# Substitutions in a minibinder against a DUF2087 protein

The starting design is a 68-residue minibinder that lays two helices, joined by an acidic loop, against a DUF2087 domain-containing protein from Micrococcaceae.

Target sequence: MKDPLQEPAGDWRQVFGALANEETRRYYAAQILEIDSDLRPERVAKARTNLAKAGLLDERGRVDSELFSRLLDSGARKQPRVGTDRYFDAEGRIERYPKKLDERMGMLRVVAAKVMKHGEHLAEAELTAKLGQYSDDPVLLRRYLVDYGMLLRQPDGSSYRLADGSD

Starting binder: DRALLEMFEKALEMAVEIFEEMLKKIEEDDDEDDEEEEEEIATEAFLLLEKDLAKVFKYDAKERKKNQ

A model of the two together, with the target as the first chain:
Amino acid sequence: MKDPLQEPAGDWRQVFGALANEETRRYYAAQILEIDSDLRPERVAKARTNLAKAGLLDERGRVDSELFSRLLDSGARKQPRVGTDRYFDAEGRIERYPKKLDERMGMLRVVAAKVMKHGEHLAEAELTAKLGQYSDDPVLLRRYLVDYGMLLRQPDGSSYRLADGSD
Amino acid sequence: DRALLEMFEKALEMAVEIFEEMLKKIEEDDDEDDEEEEEEIATEAFLLLEKDLAKVFKYDAKERKKNQ
């Protein structure tokens, strides 16, 4: 038995895809405003089918005028984070890695600055333990920090320091 | 009222265009995007749509008062 409250109404692509069609959009707006769309019956039937597929109609075929409010209240609404903060959760842990290179490097620079001071050297175990505060895979994070040039691994391979702009 | 319908229809069209443009930007970066990033974009588009809808409904209420 499907729970009607768990009906997938949050597929944003389907919602905006349906509203991209001019007649579907016109019918939807007319229904919300309670005025006649002036569409022929066969066009109304198509528009209603498109709206139903996108979750914009209830099961009785009426326009769901509270869909946007429900989506915003149910946790789809997030206050946009600025810059690299959008990749960290509220506890400061990495929520995801940026896919764009420049954003990933920026995020990694933030992490490096948080775990290591300028001029500081950390043994690998100490660095990995600190990185565990920011990632569930601190070994991977450490490799990224070295590979992207935020940290330098010392020649003996057992300690790390910040790579600064002077060298 | 036809003017009101056209205003609302245009507000919906603008929200769709914003959403599609933001999705194209992500796809053009050739990254496999996470569902989380798509949800952030959709949330922003819905917030902008809600703002435009508020303008439409405020306009409608104003016009109805004039007709009383």

The binder's first helix runs along the target's Ala29, Ile32 and Leu33 toward Phe16, while its second covers Trp12, Phe68 and Leu72. All structures and outcomes here come from computation, with no measurement behind them.

Each mutant is built from, and compared with, the incumbent, the best design so far. Substituted residues are the binder's, and the partners they contact are the target's.

## D1T, V16Y, F46I and L49Q

Asp1 grazes Ile35, Val16 meets Phe16, Leu19 and Ala20, Phe46 sits among Trp12, Val15, Phe16, Phe68 and Leu71, and Leu49 touches Phe68. What happens when all four change?

The mutant is predicted to bind worse, and no reliable pose emerges. Three hydrophobic contacts change together, so none can be singled out.

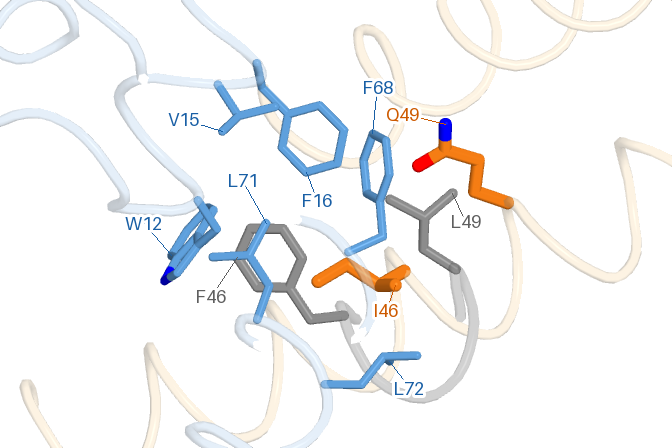
F46I and L49Q near the target's Trp12, Phe16 and Phe68, with old side chains gray, new ones orange and target residues blue. The close-ups each come from a single predicted structure, whose polar contacts are dashed; only those that persist from model to model count as bonds in the text.

## D1S, F8Y, F46L and F57Q

Besides Asp1 and Phe46, this mutant alters Phe8, against Ala29, Ile32 and Leu33, and Phe57, against Ile32. How does it compare?

Predicted affinity rises sharply, making it the incumbent. Tyr8 retains its partners, Leu46 keeps Phe16, Phe68 and Leu71, Ser1 brushes Leu33, and Gln57 has no lasting contact. Leucine may fit the hydrophobic patch more comfortably, but credit belongs to the set.

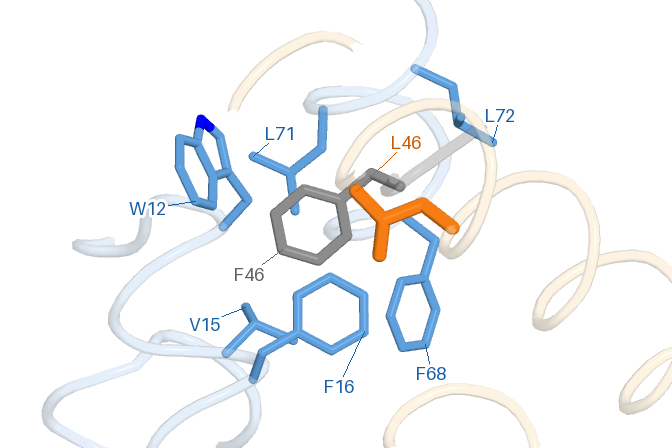
F46L beside the target's Trp12, Phe16, Phe68 and Leu71.

## E40W and E50K

In the incumbent, Glu40 has no consistent partner and Glu50 only skims Ser69 and Leu72. What does replacing them do?

The pair is computed to be favorable and is carried forward. Trp40 rests on Gln79 and Pro80, and Lys50 hydrogen-bonds to Ser69. Either new contact could account for the gain.

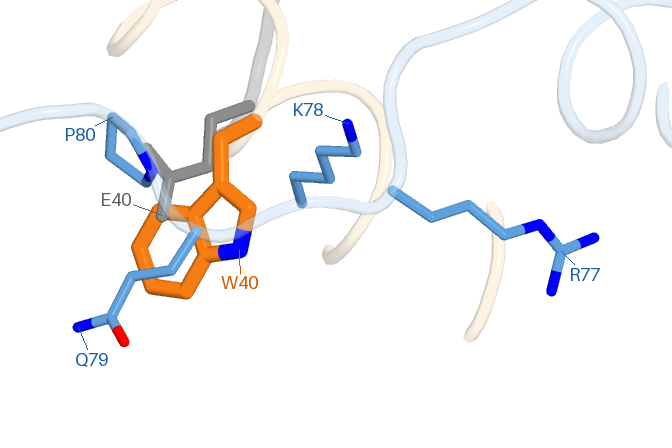
E40W near the target's Gln79 and Pro80, with the old binder laid onto the new pose.

## L47I and L49G

Leu47 lies against Leu72, and Leu49 against Phe68. How do isoleucine and glycine fare?

Predicted affinity falls steeply. Ile47 still reaches Leu72, but Gly49 loses Phe68. Glycine is the likelier cause, since it removes a side chain and tends to loosen helices.

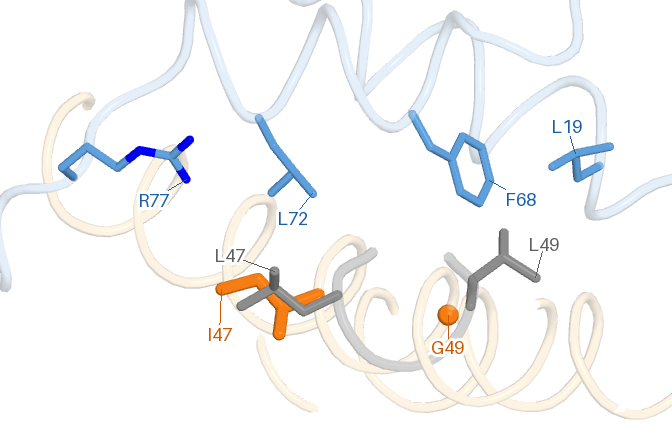
L47I and L49G with the target's Phe68 and Leu72.

## E35D and L46P

Glu35 forms a salt bridge with Arg13, while Leu46 nestles among Phe16, Phe68, Leu71 and Leu72. What follows from aspartate and proline?

The calculation strongly disfavors them and finds no dependable pose. Proline probably disrupts the second helix where it meets the hydrophobic patch.

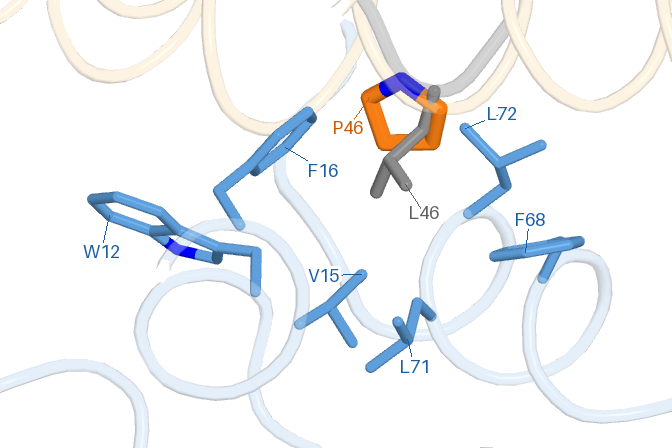
L46P near the target's Phe16, Phe68 and Leu71, with the mutant laid onto the earlier design's pose.

## L46Q and L49F

Both leucines contact Phe68. What if one turns polar and the other aromatic?

This is expected to hurt badly, and the binder's placement becomes uncertain. Burying an amide could be costly, as could crowding in a ring.

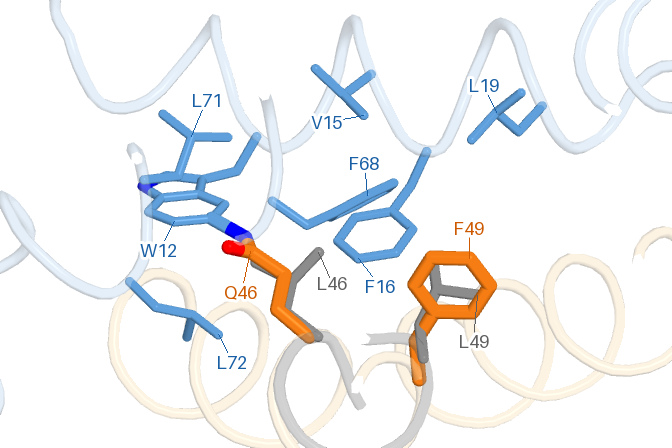
L46Q and L49F among the target's Phe16, Phe68, Leu71 and Leu72.

## E38K and L53F

Glu38 leans on Trp12, and Leu53 touches only Phe68. How does a charge reversal combined with a larger side chain perform?

The mutant is predicted to bind better and becomes the incumbent. Lys38 stays on Trp12, Phe53 spans Tyr28, Ile32 and Phe68, and the binder's Arg2 regains a salt bridge with the target's Asp38. The ring's wider reach plausibly helps, though it is not tested alone.

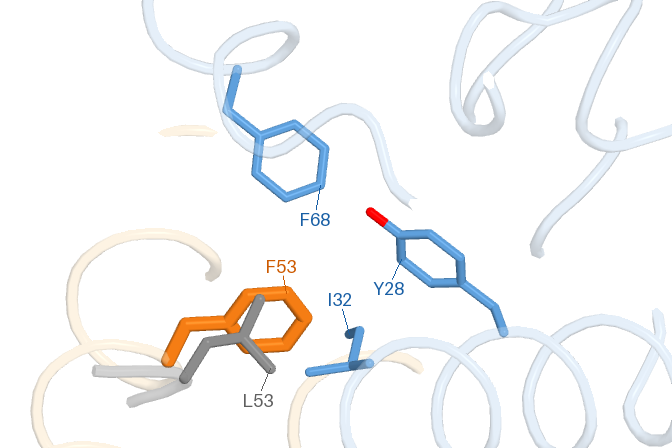
L53F with the target's Tyr28, Ile32 and Phe68.

## Y8L and L12E

Tyr8 covers Ala29, Ile32 and Leu33, and Leu12 contacts Leu19, Arg25 and Tyr28. What do leucine and glutamate do here?

They are computed to be highly unfavorable, leaving no trustworthy pose. Despite nearby Arg25, glutamate probably suits this largely hydrophobic site poorly, and losing the ring may add to the cost.

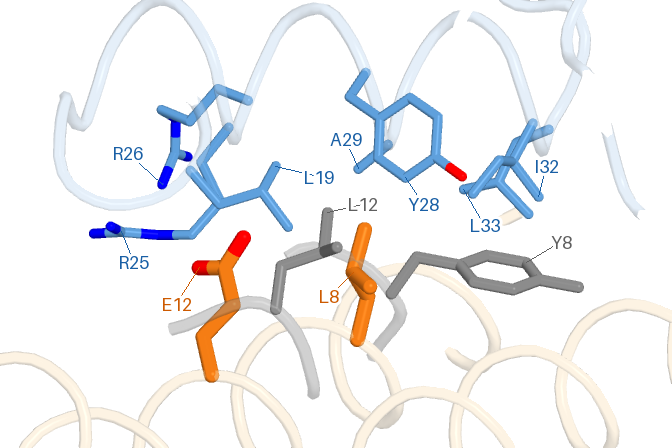
Y8L and L12E facing the target's Leu19, Arg25, Tyr28 and Ile32.

## S1I and F53T

Ser1 lightly touches Leu33 and Ile35, while Phe53 bridges Tyr28, Ile32 and Phe68. How do two β-branched replacements compare?

Predicted affinity falls a long way. Ile1 merely brushes Ile35, and Thr53 scarcely reaches Ser65 and Phe68. Threonine seems too short to fill the ring's place.

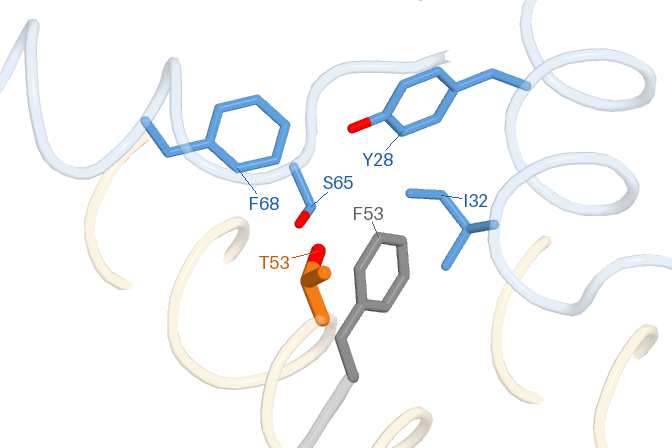
F53T near the target's Tyr28, Ile32, Ser65 and Phe68.

## L5F and F19L

Leu5 sits on Ala29, Ala30 and Leu33, and Phe19 on Trp12 and Phe16. What if they trade side chains?

Predicted affinity holds roughly steady, so the incumbent stays. Phe5 gains Arg26 and Ile35 but loses Leu33, while Leu19 keeps both partners. Either hydrophobic size appears acceptable at these positions.

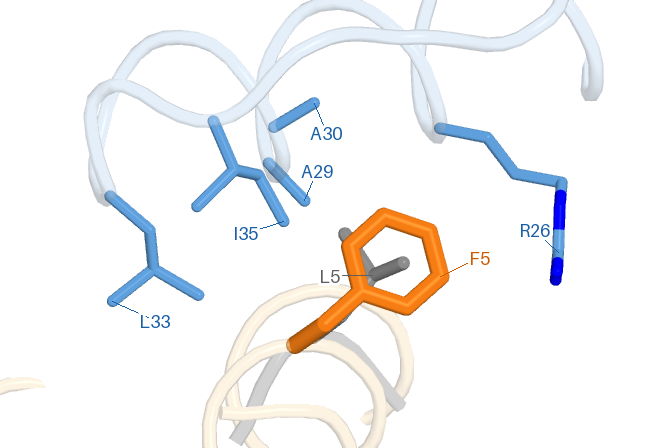
L5F beside the target's Arg26, Ala29, Ala30, Leu33 and Ile35.

## E9D and L46E

Glu9 makes a salt bridge with Arg26, and Leu46 occupies the patch around Phe16 and Phe68. What comes of these two acidic replacements?

The mutant is predicted to bind far worse, without a credible pose. A charge buried among hydrophobic side chains is the likelier problem.

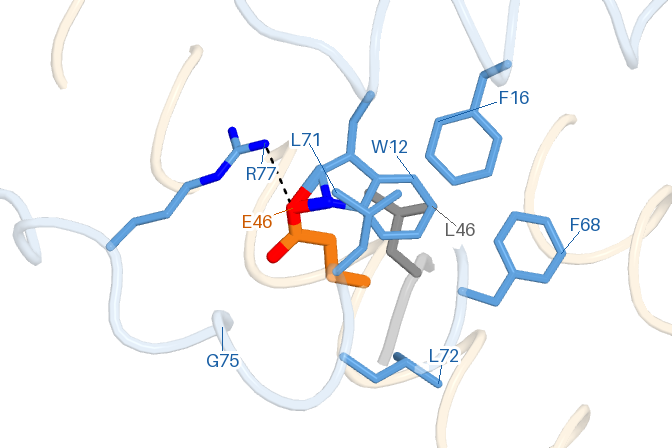
L46E amid the target's Phe16, Phe68, Leu71 and Leu72.

## E44K and L47Y

Glu44 has no regular partner, and Leu47 touches Leu72. What difference do lysine and tyrosine make?

The calculation finds little difference, and neither is kept. Lys44 stays free and Tyr47 rests on Leu72, suggesting room for a ring at this edge.

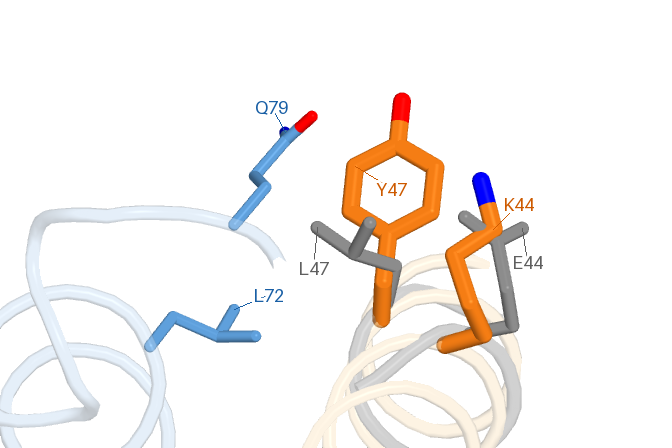
E44K and L47Y with the target's Leu72 and Gln79.

## L4I, E13S, E37S and K50Y

Leu4 contacts Leu33, Glu13 lies against Arg25, Glu37 pairs with Arg86, and Lys50 hydrogen-bonds to Ser69. How does this combination fare?

It is strongly disfavored by the calculation. Ile4 and Ser13 keep their partners, Ser37 only skims Pro80, and Tyr50 shifts to Phe68. Losing the Ser69 bond and the Arg86 salt bridges, including one from the binder's Asp31, may contribute.

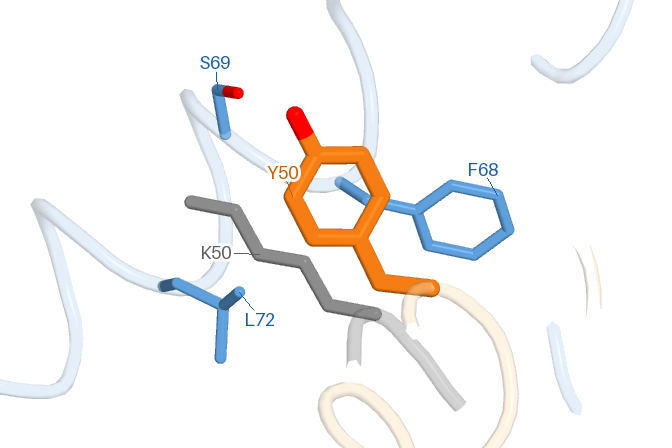
K50Y near the target's Phe68, Ser69 and Leu72.

## L5F and E9L

Leu5 rests on Ala29, Ala30 and Leu33, beside Glu9 and its salt bridge to Arg26. What do phenylalanine and leucine bring?

The pair is computed to be about neutral and is set aside. Phe5 adds Arg26 and Ile35, while Leu9 lies along Arg25 and Arg26. The salt bridge looks dispensable, perhaps offset by packing.

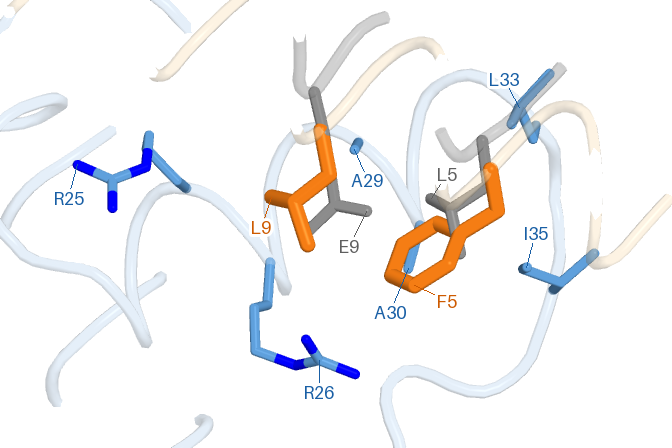
L5F and E9L along the target's Arg25, Arg26, Ala29 and Leu33.

## T43S and F53Q

Thr43 just reaches Leu72 and Gly75, while Phe53 contacts Tyr28, Ile32 and Phe68. What happens with serine and glutamine?

Predicted affinity is essentially unchanged, and the incumbent remains. Ser43 stays peripheral. Gln53 hydrogen-bonds to Tyr28 and packs against Ile32, Ser65 and Phe68. Set beside threonine, this suggests that reach matters more than aromaticity.

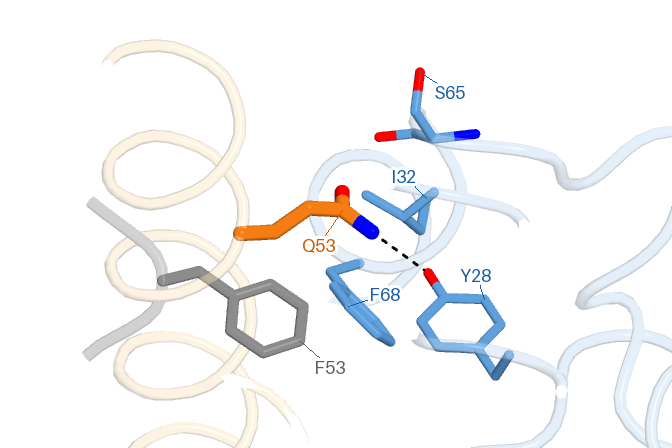
F53Q with the target's Tyr28, Ile32, Ser65 and Phe68.

## E32W and E37D

Glu32 and Glu37 form salt bridges with Lys99 and Arg86, respectively. How do tryptophan and aspartate compare?

They are expected neither to help nor to hurt, and are not retained. Both bridges vanish, but Trp32 settles on Val82 and Arg86, and Asp37 on Pro80. New packing may compensate.

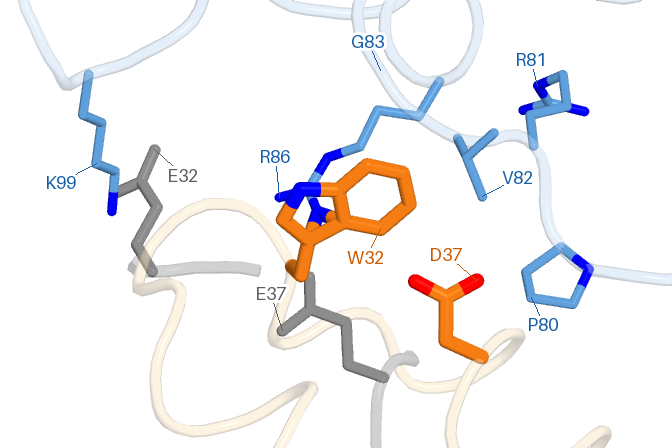
E32W and E37D near the target's Pro80, Val82, Arg86 and Lys99.

## L12I and W40Y

Leu12 touches Leu19, Arg25 and Tyr28, and Trp40 lies over Gln79 and Pro80. What effect do chemically similar replacements have?

The mutant is predicted to bind about as well, leaving the incumbent in place. Both new residues keep the same partners, probably because their hydrophobic or aromatic character is preserved.

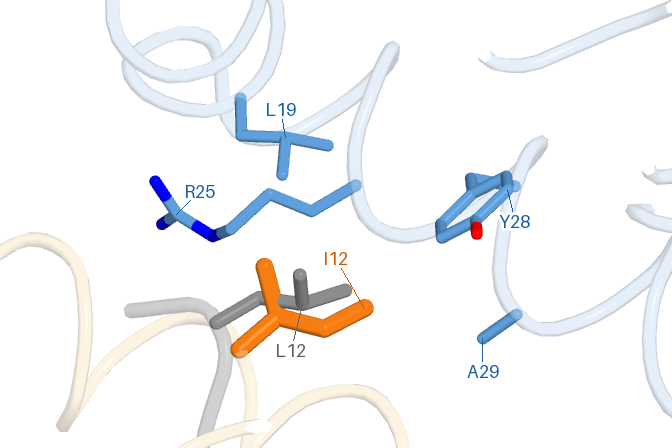
L12I beside the target's Leu19, Arg25 and Tyr28.

## What the target wants from a binder

The best design carries D1S, F8Y, E38K, E40W, F46L, E50K, L53F and F57Q. It is predicted to bind far better than the start, with a confidently modelled interface.

Final binder: SRALLEMYEKALEMAVEIFEEMLKKIEEDDDEDDEEEKEWIATEALLLLKKDFAKVQKYDAKERKKNQ

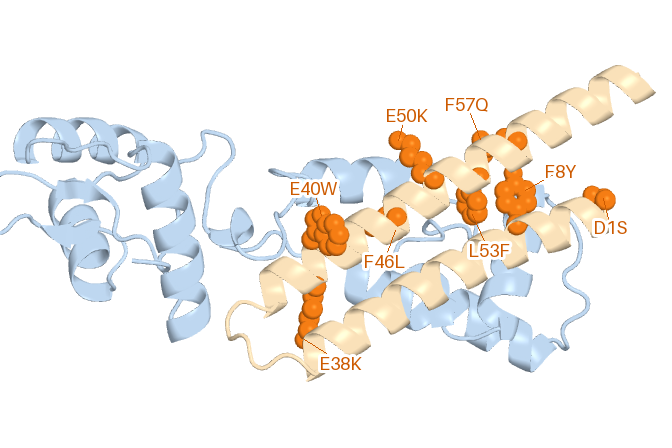
The whole final complex, with the target pale blue, the binder pale orange and side chains that differ from the start as orange spheres.

The predictions favor a hydrophobic core, although every substitution was tested alongside others. Leucines at binder positions 46 and 49 suit the target's patch around Phe16 and Phe68. On the first helix, the calculation favors tyrosine at 8, against Ile32 and Leu33, and leucine or isoleucine at 12, against Leu19 and Tyr28. Position 53 appears to need enough reach for Tyr28 and Ile32, which phenylalanine or glutamine provides.

Around that core, the predictions favor an aromatic ring at 40, over the target's Pro80, together with lysine at 50, bonded to Ser69. Binder positions 5, 19 and 47 accept leucine or an aromatic residue, and the salt bridges from 9, 32 and 37 seem exchangeable for packing.

The calculation disfavors mutants with proline, glutamine, glutamate or isoleucine at binder position 46, glycine, glutamine or phenylalanine at 49, glutamate at 12, or threonine at 53.